# Shaping a minibinder for free methionine-R-sulfoxide reductase

The surface this binder covers is mostly helical, mixing hydrophobic and polar side chains near the target's N-terminus. The target is free methionine-R-sulfoxide reductase from the Terrabacteria group, possibly just one domain of it, and the binder is a 76-residue minibinder. Every structure and every effect on binding here is a computational prediction, not a measurement.

Target sequence: MNYVFLLESAKSLLQDSPNNLSLLSNASAFIKDNFDNLNWVGFYLFDGTKLTLGPFQGKVACEIIHPGRGVCGTAYVTKETQVIPDVHAIDNHIACDAASMSETVIPIMNHGEVWGVFDLDAPITNRFDEEFVDFLQKYVEILTKYIDFNKSLI

Starting binder: VRPPRTPYERDLRLYRAYRRWARKLVGFFRFVDRLAKAEPGDPDVQREAVNIKRNIRAALRDVRAEMRELRALLRQ

In silico complex, binder last:
Amino acid sequence: MNYVFLLESAKSLLQDSPNNLSLLSNASAFIKDNFDNLNWVGFYLFDGTKLTLGPFQGKVACEIIHPGRGVCGTAYVTKETQVIPDVHAIDNHIACDAASMSETVIPIMNHGEVWGVFDLDAPITNRFDEEFVDFLQKYVEILTKYIDFNKSLI
Amino acid sequence: VRPPRTPYERDLRLYRAYRRWARKLVGFFRFVDRLAKAEPGDPDVQREAVNIKRNIRAALRDVRAEMRELRALLRQ
């Protein structure tokens, strides 16, 4: 994979989106279209008390995730990227899709607060190596330049 | 944004929305093509560009079909 080329290509797609719903929907689709062995790519947005399901690509998912619960809830409370090589080796996993074997969650930060999380699941273990996680963190940085943080989705 | 008052106004708004999206997709295609041509010896870039451009072409085909249908309705 050439991550620099993919990041630059993503900027052309993601710029000038009409709202956060479109932005995050196409952001999910771009990752799903360009990377193999991902069964879910999407977002959860913080509503003031909990994370709620946002735009995604994949099978039906959990609609609500509470702070501290699951990998997404842990990313929220820690404000740190989570990389889980094997979801069945941890106690704090919420199994919304039984096919998921590894997961990464990247918090989307606005002035030191978590606005939402970018969540990726894979049907194989160890899908999220350091190089891919670094790319995904840079991808989220690009997204933060286009997100309207004064809004949820619309 | 207020709801459309007539079927004509609705169809015109839809046509204009599709036209904006089609223009963005063309710009995206041209950008990816230009970026890939700057790295002709990188097989990863070439493969990734082919995949992205294929997906853009599929989206453009669908959008252009919708635009043709709306254009015919707007001419009635």

The target's site runs from the loop residues M1 and N2, along a helix bearing F5, L6, E8, S9, S12 and L13, into a loop at Q15. Its helical residues N26, F30, D33 and N34 lie alongside. The binder faces this surface with two helices, and each candidate mutates the best design so far.

## 1. V32A, L35T and A36E

In the binder's first helix, L35 rests against the target's F5, V32 grazes F5 and S9, and A36 grazes F5. Do V32A, L35T and A36E together improve predicted binding?

Result: No, predicted binding declines, and the candidate cannot be placed reliably. Smaller or more polar neighbours probably cover the F5 ring poorly, though no single mutation can be blamed.

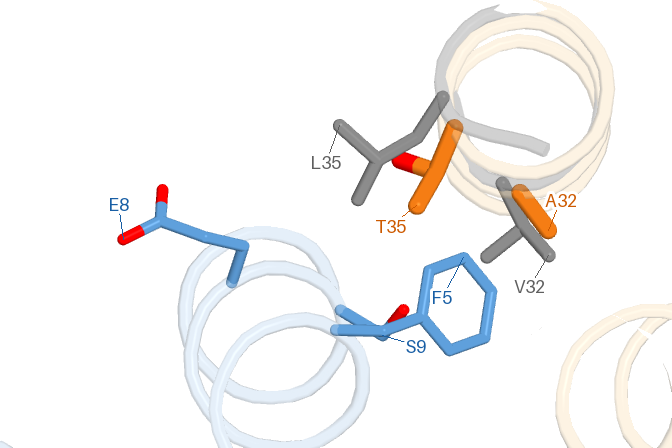
L35T and V32A, overlaid on the earlier pose near the target's F5, E8 and S9, with old side chains gray, new ones orange and target residues blue. In every panel, a dashed line is a polar contact in that particular model; the discussion ignores those that don't recur across predictions.

## 2. N55I

N55, in the binder's second helix, only brushes the target's D33. Does the hydrophobic swap N55I give the target a stronger partner?

Result: No, a weaker one is predicted. Its position on the target is uncertain, and so slight an original contact does not explain the decline.

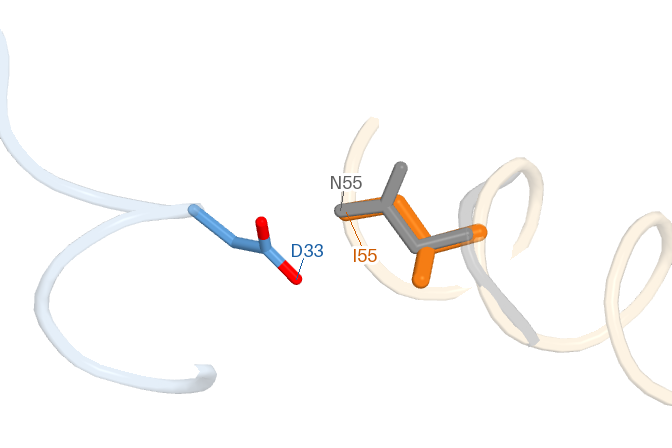
N55I, overlaid on the earlier pose beside the target's D33.

## 3. D42E

D42, in the loop between the binder's helices, hydrogen-bonds to the target's N2. Would D42E make the binder better?

Result: Probably not; it looks worse in the prediction, with no dependable binding position. Glutamate keeps the charge but is a carbon longer, so the bond may depend on aspartate's short reach.

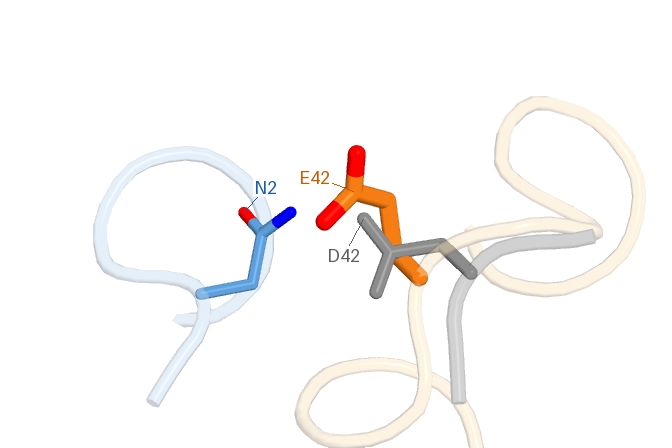
D42E, overlaid on the earlier pose beside the target's N2.

## 4. K24N

K24, in the binder's first helix, hydrogen-bonds to the backbone of the target's L13 and Q15. Does K24N improve predicted binding?

Result: No, computed binding falls, and the arrangement becomes uncertain. Asparagine can donate hydrogen bonds, but probably lacks the length and positive charge that suit the carbonyls at this helix end.

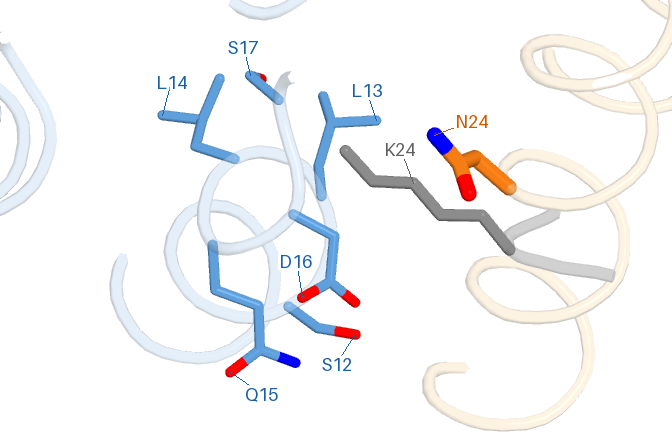
K24N beside the target's stretch from S12 to S17.

## 5. N55R

The binder's N55 still makes only glancing contact with the target's acidic D33. Does N55R, adding a positive charge, give the target a stronger partner?

Result: No, the modelled partner is weaker. A salt bridge is conceivable, but no trustworthy complex emerges to show one, and the cause remains open.

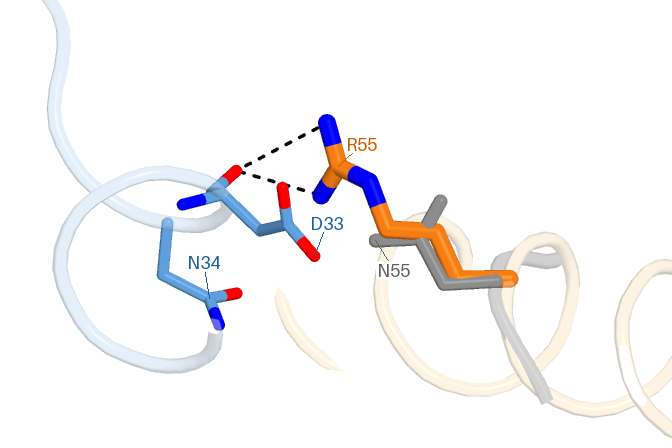
N55R near the target's D33 and N34.

## 6. K24I

The binder's K24 reaches the backbone of the target's Q15 and hydrophobic L13. Would K24I make the binder better?

Result: Probably not; the prediction is worse and leaves the binder's placement in doubt. Isoleucine's side chain cannot hydrogen-bond, and together with K24N this suggests a need for a long donor.

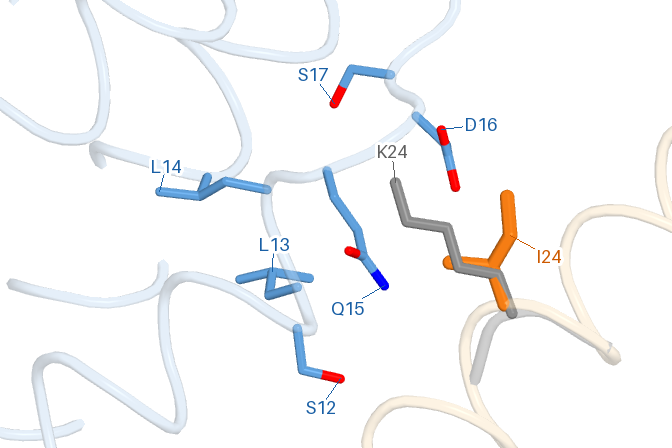
K24I, overlaid on the earlier pose beside the target's S12 to S17.

## 7. A49R

A49, in the binder's second helix, sits against the target's F5. Does A49R improve predicted binding?

Result: No, binding is predicted to decline, with no clear fit on the target. A long, charged side chain probably crowds a spot where a methyl group meets the ring.

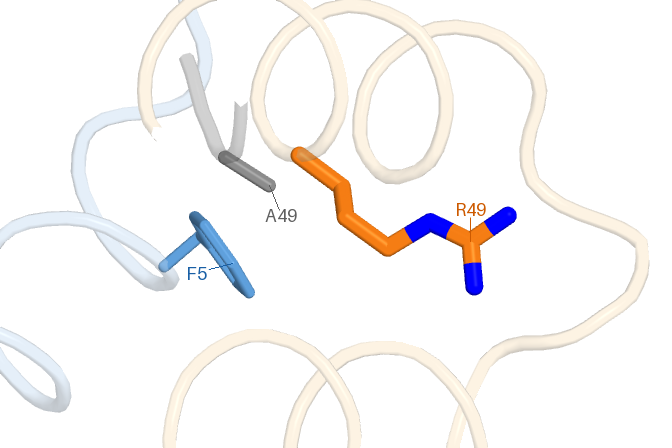
A49R beside the target's F5.

## 8. V45H

V45, early in the binder's second helix, touches the target's N2 and F5. Does V45H give the target a stronger partner?

Result: No, a weaker one is expected, and its orientation is unresolved. Histidine is larger and more polar, and may fit against F5 less well than compact valine.

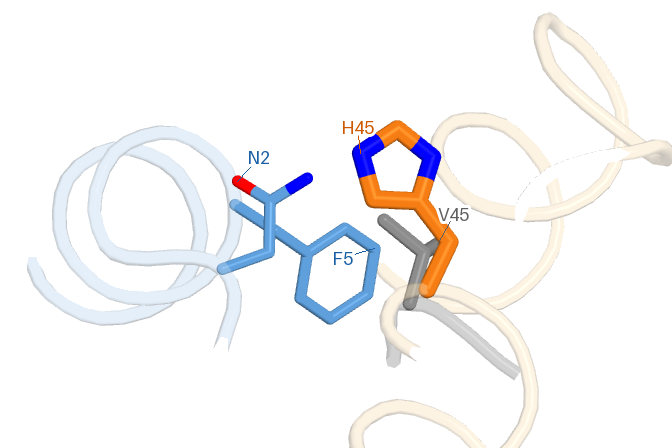
V45H near the target's N2 and F5.

## 9. W21F

W21, in the binder's first helix, skims the target's L13 and N26. Would the smaller ring of W21F make the binder better?

Result: Probably not; it computes as worse, without a settled position. Such light contacts explain little, though tryptophan's bulk might support the interface edge or the binder's own fold.

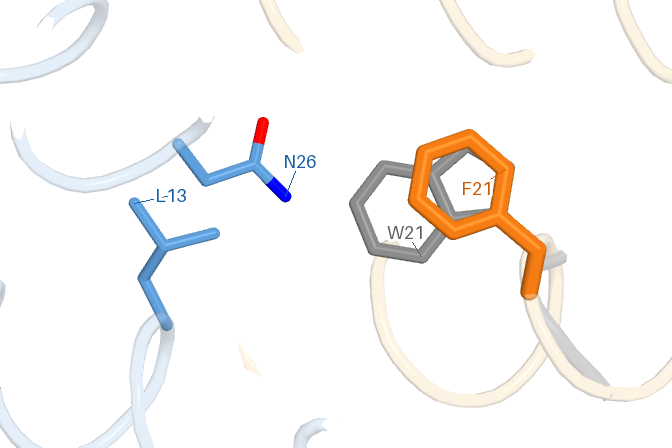
W21F, overlaid on the earlier pose near the target's L13 and N26.

## 10. F28Y

F28, in the binder's first helix, lies against the target's S12 and L13. Does F28Y improve predicted binding?

Result: Yes, predicted binding improves, and F28Y is carried forward. Tyrosine touches the same residues, so the contacts do not explain the gain. A ring with a hydroxyl may simply suit this partly polar surface.

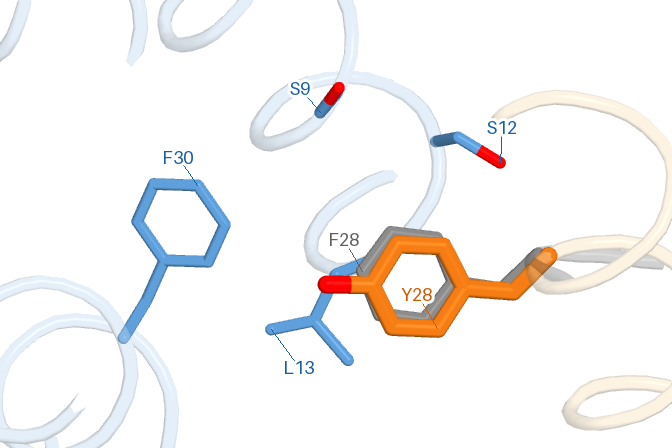
F28Y among the target's S9, S12, L13 and F30.

## 11. D42E, V45E and R47M

The binder's D42 bonds to the target's N2, V45 contacts N2 and F5, and R47, in the second helix, grazes M1. Do D42E, V45E and R47M give the target a stronger partner?

Result: No, a far weaker one is predicted, with no credible placement. D42E was already unfavorable alone, and a charge beside F5 may add to the cost, but the contributions cannot be separated.

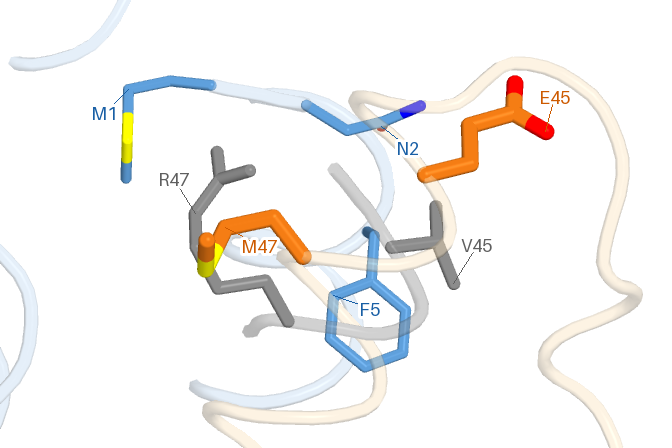
V45E and R47M, overlaid on the earlier pose near the target's M1, N2 and F5.

## 12. L35A, D42R and D44N

The binder's L35 covers the target's F5 and D42 bonds to N2, while D44, in the second helix, touches M1 and hydrogen-bonds to its backbone. Would L35A, D42R and D44N make the binder better?

Result: Probably not; it looks far worse, and the predicted complex is unreliable. The set trims a hydrophobic contact and removes negative charge beside the target's N-terminus, either of which could matter.

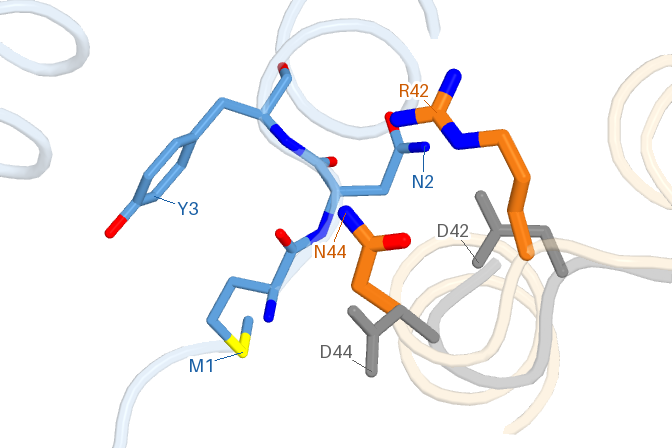
D44N and D42R, overlaid on the earlier pose near the target's M1, N2 and Y3.

## 13. E48Q

E48, in the binder's second helix, lies across the target's M1, N2, F5 and L6 and hydrogen-bonds to the N2 backbone. Does E48Q improve predicted binding?

Result: Yes, modelled binding improves, and E48Q stays. Glutamine keeps these contacts except the one with M1, and the binder's I52 gains contact with the target's N34. A neutral amide is probably easier than a carboxylate to bury beside F5 and L6.

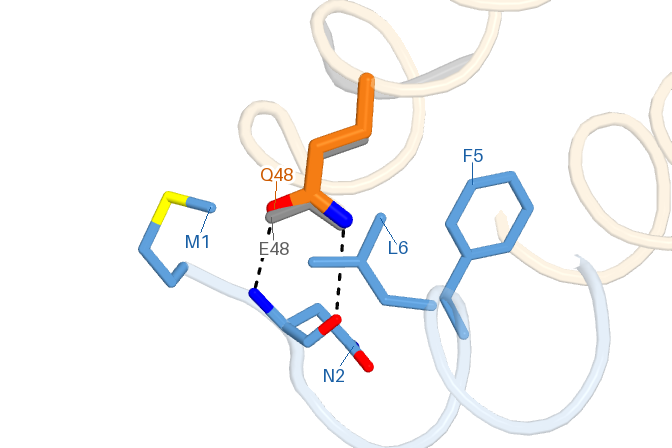
E48Q among the target's M1, N2, F5 and L6.

## 14. Y8R

Y8, in the binder's first helix, has no consistent contact with the target. Does Y8R give the target a stronger partner?

Result: No, a roughly equivalent one is predicted, so Y8 remains. Arginine also stays clear of the target, which likely explains the indifference.

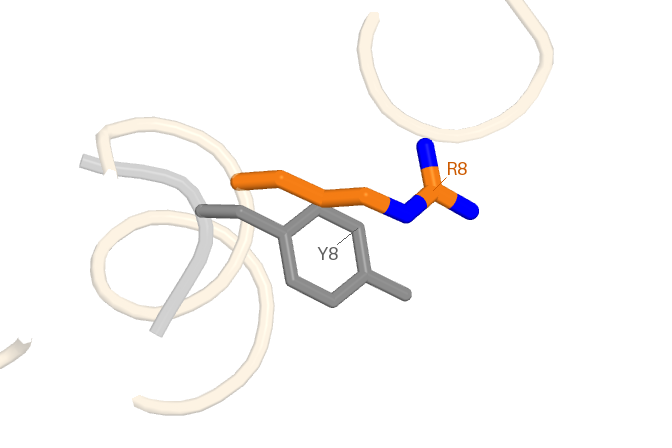
Y8R, with no target residue close enough to draw.

## 15. Y18D, F31T and N55I

In the binder's first helix, Y18 makes no lasting target contact, and F31 leans on the target's E8 and S12. In the second, N55 brushes D33. Would Y18D, F31T and N55I make the binder better?

Result: Probably, yes; the prediction improves and all three are kept. T31 touches and hydrogen-bonds to S12, I55 settles against D33, and D18 stays out of contact. Elsewhere the binder's K24, Y28 and V32 gain packing with the target's L13, S9 and F5 respectively, while I52 loses F30.

A small hydroxyl-bearing side chain at 31 may suit serine and let the helix sit closer, but no mutation is isolated here. N55I alone was unfavorable in the starting design, so either its effect depends on context or its companions outweigh it.

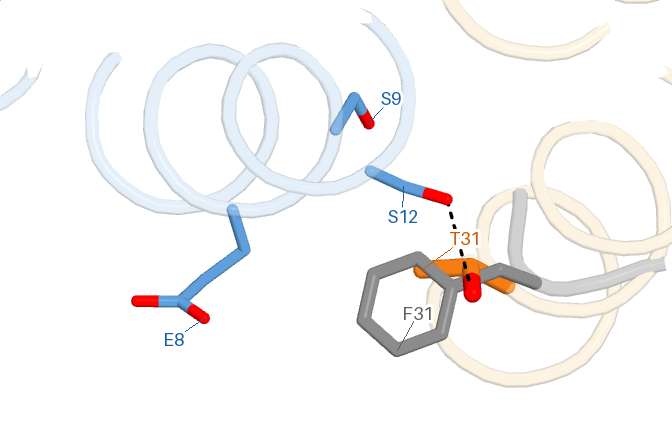
F31T near the target's E8, S9 and S12.

## 16. V32A

The binder's V32 now rests against the target's F5. Does V32A alone improve predicted binding?

Result: No, computed binding declines, so V32 stays. Alanine hardly reaches F5. The binder's Y28 loses contact with the target's S12, T31 loses its S12 hydrogen bond and L35 loses E8, although W21 gains L13 and Y28 gains F30. Valine's bulk seems to hold the helix in position, consistent with the first candidate.

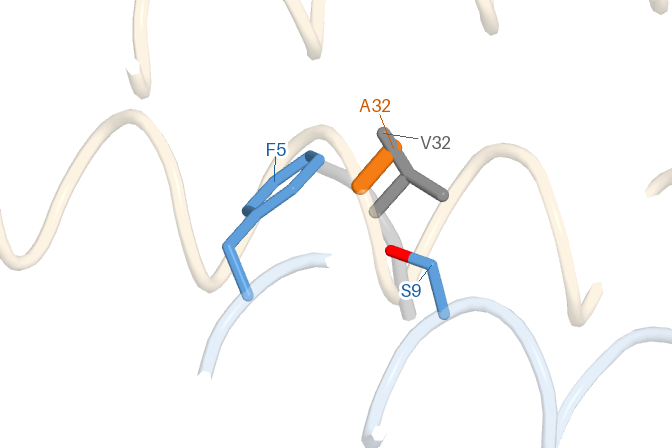
V32A near the target's F5 and S9.

## What this target wants from a binder

The best design overall is candidate 15, carrying Y18D, F28Y, F31T, E48Q and N55I. It is predicted to bind far better than the start, with a confidently modelled interface.

Final binder: VRPPRTPYERDLRLYRADRRWARKLVGYFRTVDRLAKAEPGDPDVQRQAVNIKRIIRAALRDVRAEMRELRALLRQ

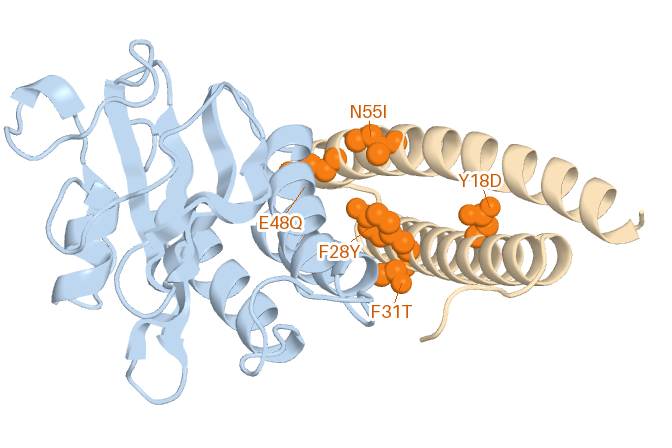
The final complex, with the target pale blue, the binder pale orange and side chains that differ from the start as orange spheres.

The predictions favor hydrophobic enclosure of the target's F5 by the binder's V32, L35, V45, A49 and I52, with 45 compact and 49 small. Beside them, position 48 does better as neutral glutamine, which bonds to the N2 backbone and in the final model touches M1, F5 and L6.

Polar contacts border this core. The predictions favor short, acidic D42 at the target's N2 and long, positive K24 at the L13 and Q15 backbone. The binder's D44 bonds to the M1 backbone, and N51 to the D33 backbone and N34, though neither was tested alone. Tyrosine is favored at 28, over the target's S9, S12 and L13, while T31 at S12 and I55 at D33 are supported only as part of a group.

The predictions argue against shrinking the binder's V32 or W21, shortening K24, lengthening D42, or placing bulky polar or charged side chains at 45 and 49, next to the target's F5.